Scientist: The target is the very short patch repair endonuclease from Roseobacteraceae, a DNA repair enzyme, and the binder is a nanobody.

Target sequence: MADPLTPEQRKKVMRSNKGKNTKLELAVRKGLYARGLRYRLHGSGALGSPDLVFKKRRVVVFIHGCFWHQHPGCPKAAKVAQGREPKWAVKFKDNVARDKKNIEAALAAGFRVAVVWECAIEQKRKSSDKREATLDFLAEWITNRADRKIIEIG

Starting nanobody: DVQLVESGGGLVQPGGSLRLSCAASGRTSKYASYGWFRQAPGKAREFVVAINFLGDTYDAVSLEGRFTISRDNAKNTVYLQINSLRPEDTAVYYCASDQFEVSSKLRDPSAWDYWGQGTLVTVSS

Backbone model:
């Protein structure tokens, strides 16, 4: 019988996920800054609390860890989706519901929304081109493409 | 606008293999996603497989991995490799392109901006 995480194990998992999410956010921030884009960090709750706000261009960006935000069809979320991690099921169901509500808030406020998944920006030896392609597309969509109000990358 | 032209359909024996091509032209994007759908007589159009510009692929689980998509960006061409063909694979196969969607909604036919006219695959019984 697999026991749930101990309090200390849970804290370690939370610290590890926080550090990874910080690295993902930084990678996107640096990449967009290098491409000439300027933003505000951590938008208000009225905009759905996005990670990045491009106020002039009316764009918000959500950067989602695939495990924490339960990316559909992604290997990083597979154990919870398969019922193999029941200890996370309620928390991640709440996260998914909050993500939907946050996206709807941004759209209702008249902003375009990009959701950037961890698997589209994480850097691996074979996938270094993937991060750059994601950032190129995201920058182009922010700057020049207004015909799609919401996109997901990953 | 984008034009998609499928080719490679025809009559094949059960257990055989077939490779379909989809040539994209016009105002294509290096950020486009491409997909294959199929429609058997009397049935709804069904998702087969897709590939986004990042190289990630998505397939229909019910097809048991027999269908593989690939793309050649230099030729603006997308391929569908079909292996271990069965009579139930008989259908018109459609290529589709979405110039903006990179994610999980690729399984939904309504998410695709452009469609080819289709190529018929017949698997003899």
């Amino acid at each position: 019988m697999a026991d749930p995480l101990t309090p200390e194990q849970r804290k370690k998992v939370m610290r590890s996920n926080k550090g990874k999410n910080t690295k993902l956010e930084l990678a996107v921030r640096k990449g967009l800054y290098a491409r000439g884009l300027r933003y505000r960090l951590h938008g208000s709750g009225a905009l759905g609390s996005p990670d990045l706000v491009f106020k002039k261009r009316r764009v918000v960006v959500f950067i989602h860890g695939c495990f924490w935000h339960q990316h559909p069809g992604c290997p990083k979320a597979a154990k919870v989706a398969q019922g193999r991690e029941p200890k996370w099921a309620v928390k991640f169901k709440d996260n998914v519901a909050r993500d939907k509500k946050n996206i709807e808030a941004a759209l209702a406020a008249g902003f375009r929304v990009a959701v950037v998944w961890e698997c589209a920006i994480e850097q691996k030896r074979k996938s270094s081109d993937k991060r750059e392609a994601t950032l190129d597309f995201l920058a182009e969509w922010i700057t020049n493409r207004a015909d799609r109000k919401i996109i997901e990358i990953g | 606008d984008v034009q998609l032209v499928e080719s490679g359909g025809g009559l094949v024996q059960p257990g055989g293999s077939l490779r379909l091509s989809c040539a994209a032209s016009g105002r294509t994007s290096k950020y486009a996603s491409y997909g294959w759908f199929r429609q058997a007589p009397g049935k709804a159009r069904e998702f087969v497989v897709a590939i986004n510009f990042l190289g990630d692929t998505y397939d229909a689980v019910s097809l048991e991995g027999r269908f593989t998509i690939s793309r050649d960006n230099a030729k603006n061409t997308v391929y569908l490799q079909i292996n271990s063909l069965r009579p139930e694979d008989t259908a018109v196969y459609y290529c589709a392109s979405d110039q903006f969607e990179v994610s999980s909604k690729l399984r939904d036919p309504s998410a695709w901006d452009y469609w080819g006219q289709g190529t018929l695959v017949t698997v003899s019984s």

Where is the site?

Colleague: It spans helices and strands toward the target's C-terminus, along with neighbouring loops. Every structure here is predicted, and the binding outcomes are computed from those structures, not measured. Numbering runs sequentially along each chain, without an antibody scheme.

Scientist: What happens with binder Tyr31 to Arg in CDR1 and Leu54 to Phe in CDR2?

Colleague: Predicted binding is weaker. Neither this variant nor the starting design docks reliably, so contacts cannot explain why.

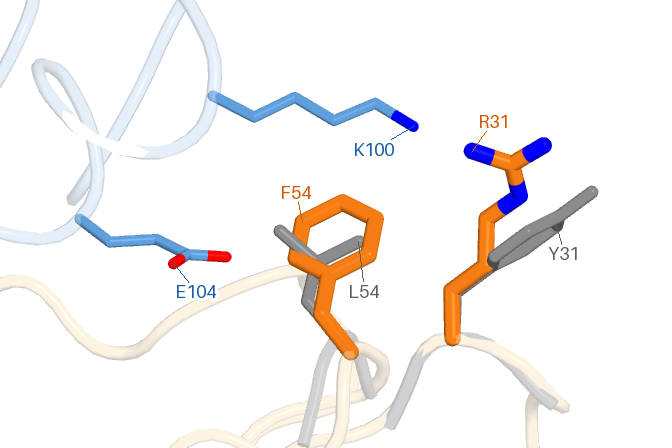
Tyr31 to Arg and Leu54 to Phe near target Lys100 and Glu104, with the parent overlaid on the variant's pose, old side chains gray, new ones orange and target residues blue. Dashes in these pictures mark polar contacts in a single prediction; the description keeps to bonds found in a majority of the models.

Scientist: How about Asp56 to Glu in CDR2, with Phe100 to Ser in CDR3?

Colleague: That gives a predicted loss. An acid lengthens and an aromatic ring disappears, but their surroundings are uncertain.

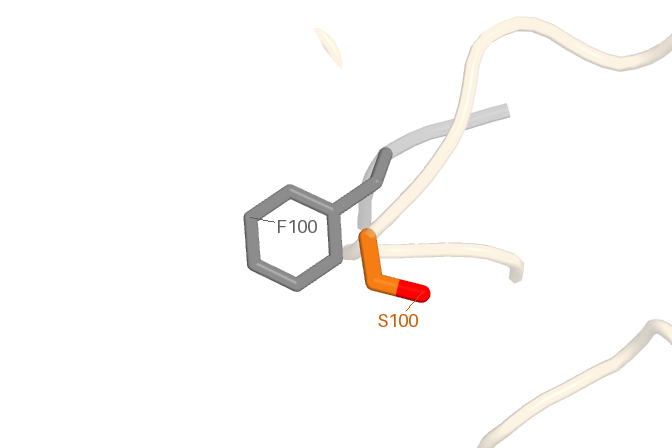
Phe100 to Ser, with the parent overlaid on the variant's pose and no target residue close enough to draw.

Scientist: And Tyr31 to Ala with Asp56 to Glu?

Colleague: Predicted binding is reduced, again without a dependable placement to interpret.

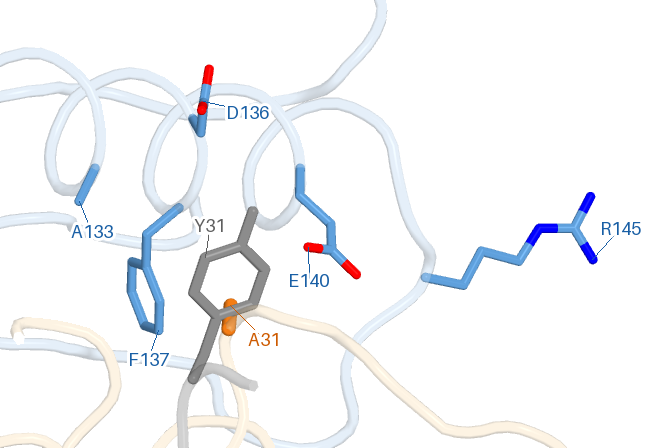
Tyr31 to Ala near target Phe137 and Glu140.

Scientist: What does Asp56 to Glu do alone?

Colleague: It weakens predicted binding. The charge is the same, so the extra length may be unwelcome, though there are no trustworthy contacts to check. The starting design remains the parent.

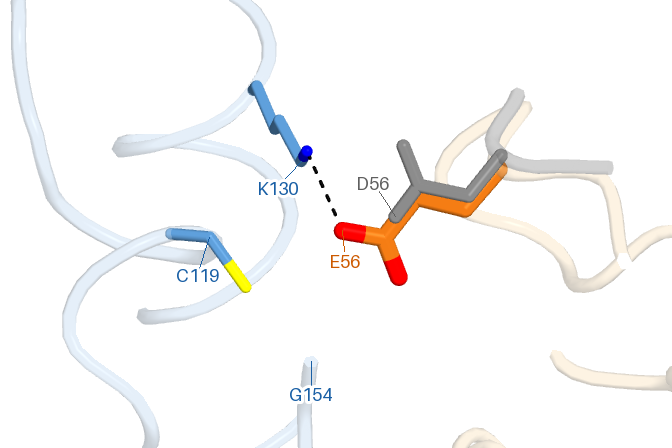
Asp56 to Glu near target Cys119, Lys130 and Gly154.

Scientist: What about Phe100 to Tyr and Glu101 to Pro, both in CDR3?

Colleague: They bring a large predicted gain, and this variant becomes the parent. The nanobody now has a well-defined placement. Its Tyr100 lies against target Phe137, Trp141, Ala146, Arg148 and Ile151, and its Pro101 rests on Phe137. Proline may stiffen the loop while removing a charge from a largely hydrophobic patch, but the pair shares the credit.

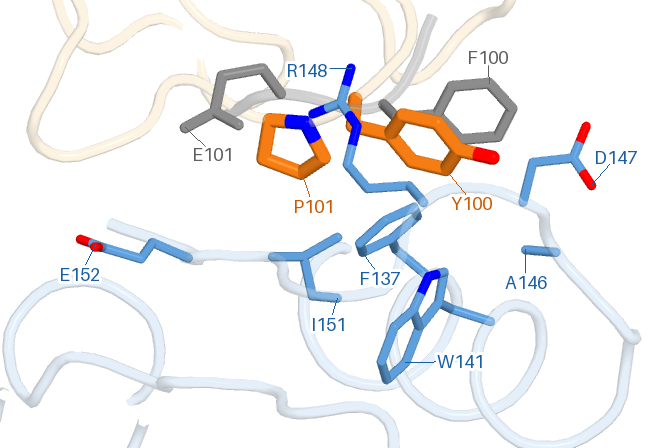
Phe100 to Tyr and Glu101 to Pro near target Phe137, Trp141, Arg148 and Ile151.

Scientist: From there, Leu54 to Ile with Pro101 to Thr?

Colleague: Predicted binding is reduced. Leu54 touches target Ala120 and Lys130, whereas Ile54 here reaches only Lys130. Thr101 gives up proline's contact with target Phe137 and finds no lasting replacement. Either loss could matter.

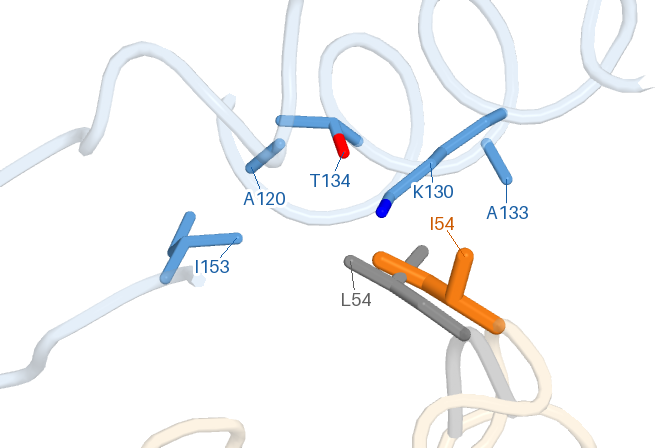
Leu54 to Ile near target Ala120 and Lys130.

Scientist: And Tyr31 to His by itself?

Colleague: That is a predicted loss. Both rings sit against target Phe137, but only tyrosine hydrogen-bonds to target Glu140. The shorter histidine probably cannot serve both partners on that helix.

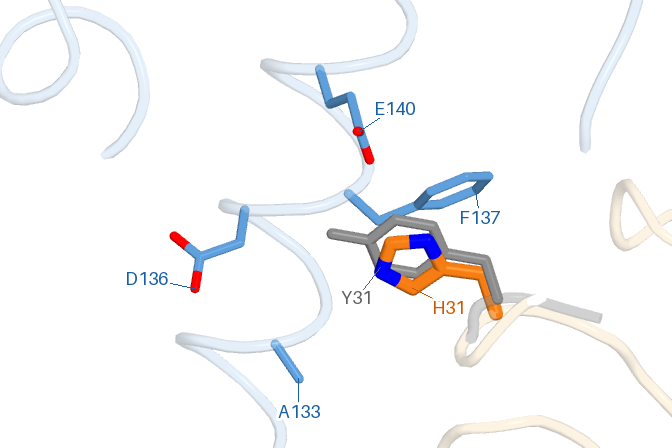
Tyr31 to His near target Phe137 and Glu140.

Scientist: Suppose a variant combines Lys30 to Arg, Asp56 to Asn, Val102 to Asn and Trp112 to Tyr?

Colleague: Predicted binding is improved, and all four carry forward. In CDR1, Arg30 forms a salt bridge with target Glu140, where lysine has no regular partner. Asn56 trades aspartate's salt bridge with target Lys130 for a hydrogen bond, and also touches target Gly154 and hydrogen-bonds to its backbone. In CDR3, Val102 only grazes target Glu152, while Asn102 pairs with it backbone to backbone. Neither residue at 112 holds a contact.

Elsewhere, binder Asn52 gains a hydrogen bond to the Gly154 backbone and binder Tyr58 meets target His71 and Gly73, although Tyr100 loses target Phe137, Trp141 and Ile151. Better bonding along the target's terminal stretch may outweigh that, but no substitution is isolated.

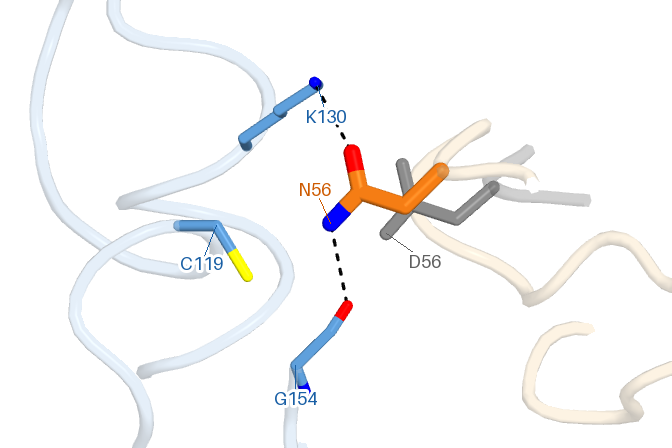
Asp56 to Asn near target Cys119, Lys130 and Gly154.

Scientist: What follows from Leu54 to Gln and Ser104 to Gly?

Colleague: A large predicted loss, and the docking becomes uncertain. In the parent, Leu54 lies against target Ala120, Lys130 and Ala133, while Ser104 in CDR3 touches target Pro72 and hydrogen-bonds to Glu152 through both backbone and side chain. Glutamine puts a polar group at a greasy contact, and glycine removes a hydroxyl and loosens the loop, so both may hurt.

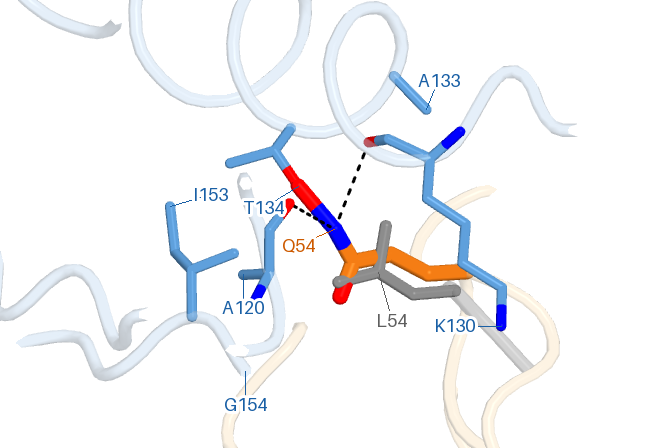
Leu54 to Gln near target Ala120, Lys130 and Ala133.

Scientist: What about Asn56 to Asp with Pro101 to Glu, restoring two starting residues?

Colleague: Predicted binding is much weaker, with no reliable placement. The parent's Asn56 bonds to target Lys130 and Gly154. Its Pro101 nestles against target Phe137 and Ile153 and shares a backbone hydrogen bond with Glu152. A flexible, charged glutamate plausibly suits that spot poorly, though Asp56 may contribute.

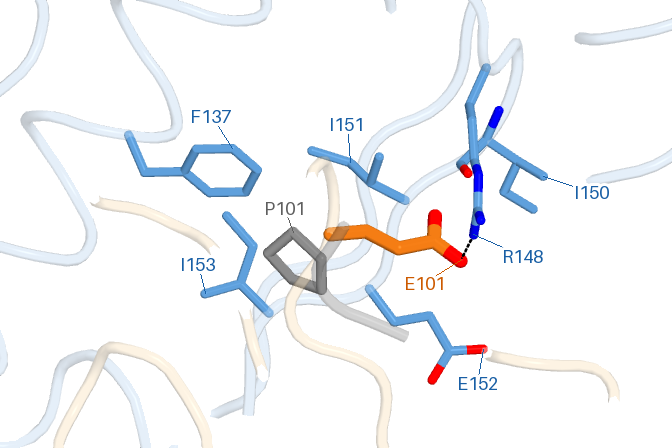
Pro101 to Glu near target Phe137, Glu152 and Ile153.

Scientist: And Gln99 to Leu with Ala111 to Gly, in CDR3?

Colleague: Predicted binding is stronger, making this the parent. Neither position consistently touches the target, before or after. Binder Tyr100 regains target Trp141 and Ile151, while binder Asn56 and Tyr58 stop packing against target Gly154 and His71, respectively. The effect may be indirect, through loop shape, but the contacts do not settle it.

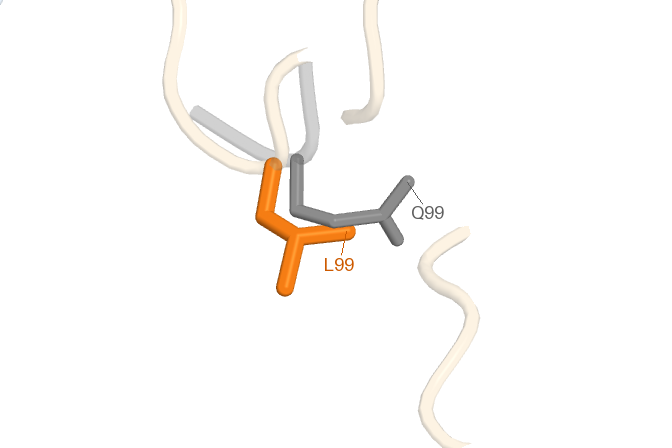
Gln99 to Leu, with no target residue close enough to draw.

Scientist: How do Tyr31 to Trp and Pro101 to Lys fare?

Colleague: Predicted binding is sharply reduced. Trp31 keeps tyrosine's contact with target Phe137, adding Asp136 and a Glu140 hydrogen bond that this parent's tyrosine lacks. Lys101, however, only brushes target Glu152, losing proline's packing and backbone bond. Binder Asn56 and Asn102 also lose their bonds to the target backbone, and Tyr100 leaves target Ala146. That suggests proline's removal is the main cost, without clearing tryptophan.

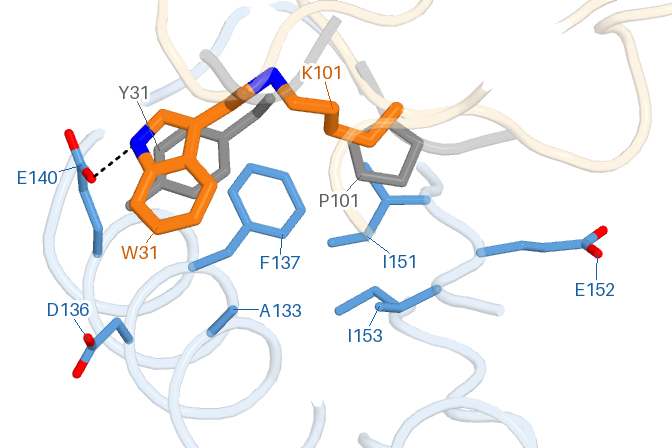
Tyr31 to Trp and Pro101 to Lys near target Asp136, Phe137, Glu140 and Glu152.

Scientist: What about Tyr31 to Pro with Tyr100 to Asp?

Colleague: The predicted loss is large, and the variant cannot be placed with confidence. It removes the ring covering target Phe137 and the one against target Trp141, Ala146, Arg148 and Ile151. Proline might distort CDR1, and aspartate may be costly to bury, even beside an arginine.

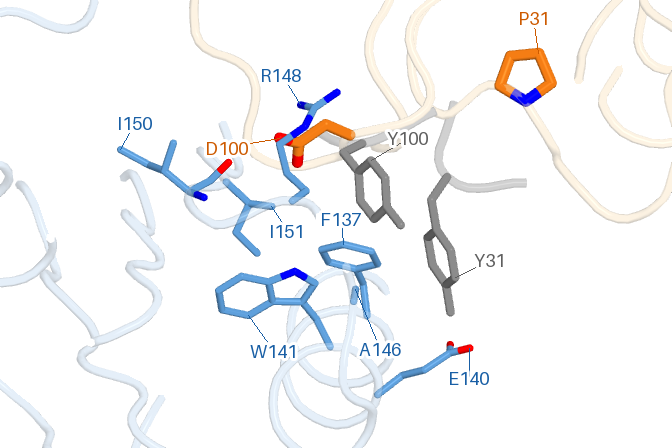
Tyr31 to Pro and Tyr100 to Asp, overlaid on the parent's pose near target Phe137, Trp141 and Arg148.

Scientist: And Tyr100 to Ala alone?

Colleague: Predicted binding is essentially unchanged, so the parent stays. Of tyrosine's target partners, alanine keeps only Arg148, and binder Asp98 loses its salt bridge to that residue. Meanwhile binder Tyr58 picks up target His71 and binder Arg107 reaches target Gly73, perhaps compensating. Despite its broad contact, the ring appears dispensable.

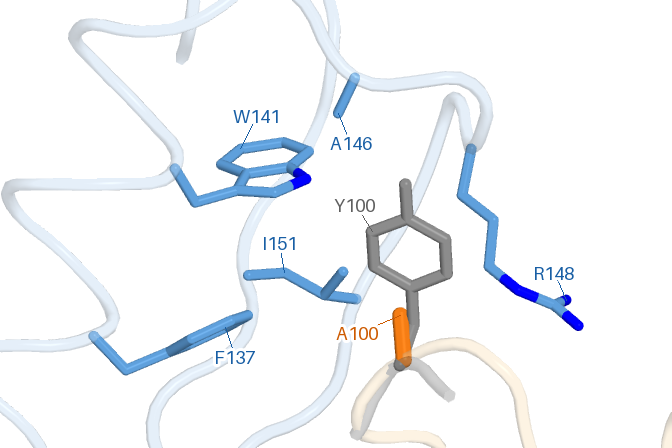
Tyr100 to Ala near target Trp141, Ala146, Arg148 and Ile151.

Scientist: What does Leu54 to Ile do on its own?

Colleague: It gives a predicted gain and is kept. Isoleucine retains target Ala120 and Lys130 and adds Gly154. Binder Phe53, Asn56 and Tyr58 gain packing against target Thr134, Gly154 and His71, respectively, so branching nearer the backbone may seat CDR2 more snugly. This points toward Thr101 as the trouble in the earlier pairing, although the parent differs.

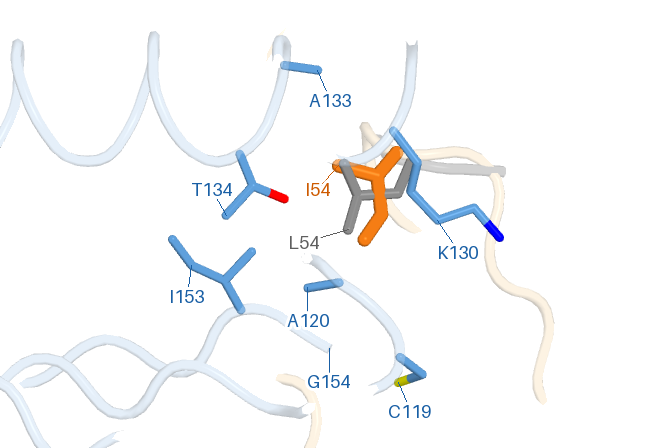
Leu54 to Ile near target Ala120, Lys130, Thr134 and Gly154.

Scientist: And Ile54 to Leu with Tyr100 to Phe?

Colleague: Predicted binding is weaker. Both positions keep their target partners, but binder Phe53 loses target Thr134. That fits a preference for isoleucine at 54, though the missing hydroxyl at 100 cannot be judged separately.

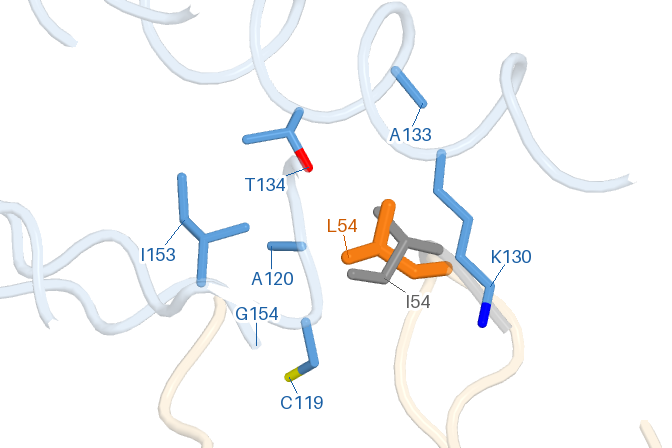
Ile54 to Leu near target Ala120, Lys130, Thr134 and Gly154.

Scientist: Which design is best overall?

Colleague: The one carrying Lys30 to Arg, Leu54 to Ile, Asp56 to Asn, Gln99 to Leu, Phe100 to Tyr, Glu101 to Pro, Val102 to Asn, Ala111 to Gly and Trp112 to Tyr. Its predicted binding is far stronger than the starting design's, and its interface is confidently modelled.

Final nanobody: DVQLVESGGGLVQPGGSLRLSCAASGRTSRYASYGWFRQAPGKAREFVVAINFIGNTYDAVSLEGRFTISRDNAKNTVYLQINSLRPEDTAVYYCASDLYPNSSKLRDPSGYDYWGQGTLVTVSS

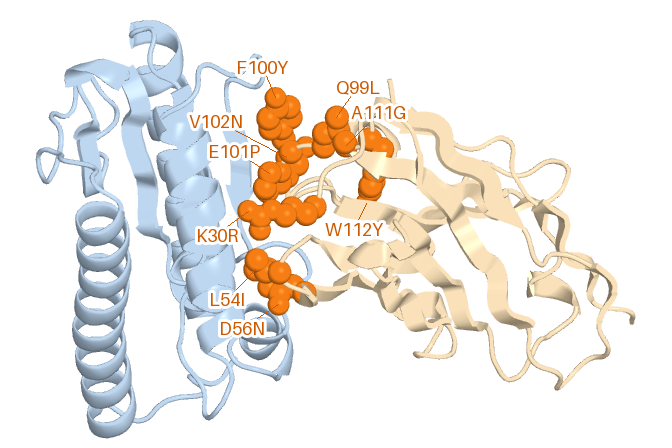
The whole final complex, with the target pale blue, the binder pale orange and side chains that differ from the start as orange spheres.

Scientist: So what does this target want from a binder?

Colleague: The predictions favor a CDR3 lying along the target's terminal strand, with binder residues 101 to 104 hydrogen-bonding to target Glu152 and a proline at 101 against target Phe137 and Ile153. Binder Asp98 and Asp113 supply acids for target Arg148.

In CDR2, they favor isoleucine at 54 beside Phe53 against the target's helices, with polar Asn52, Asn56 and Tyr58 bonding to the backbone of target Gly154. In CDR1, they favor tyrosine at 31, spanning target Phe137 and Glu140. Binder position 100 is looser about size, accepting alanine.

They disfavor histidine at 31 and, in the starting design, glutamate at 56. Replacing Pro101, or introducing Gln54, Gly104, Pro31 or Asp100, also looks best avoided, although those predicted losses all come from paired substitutions.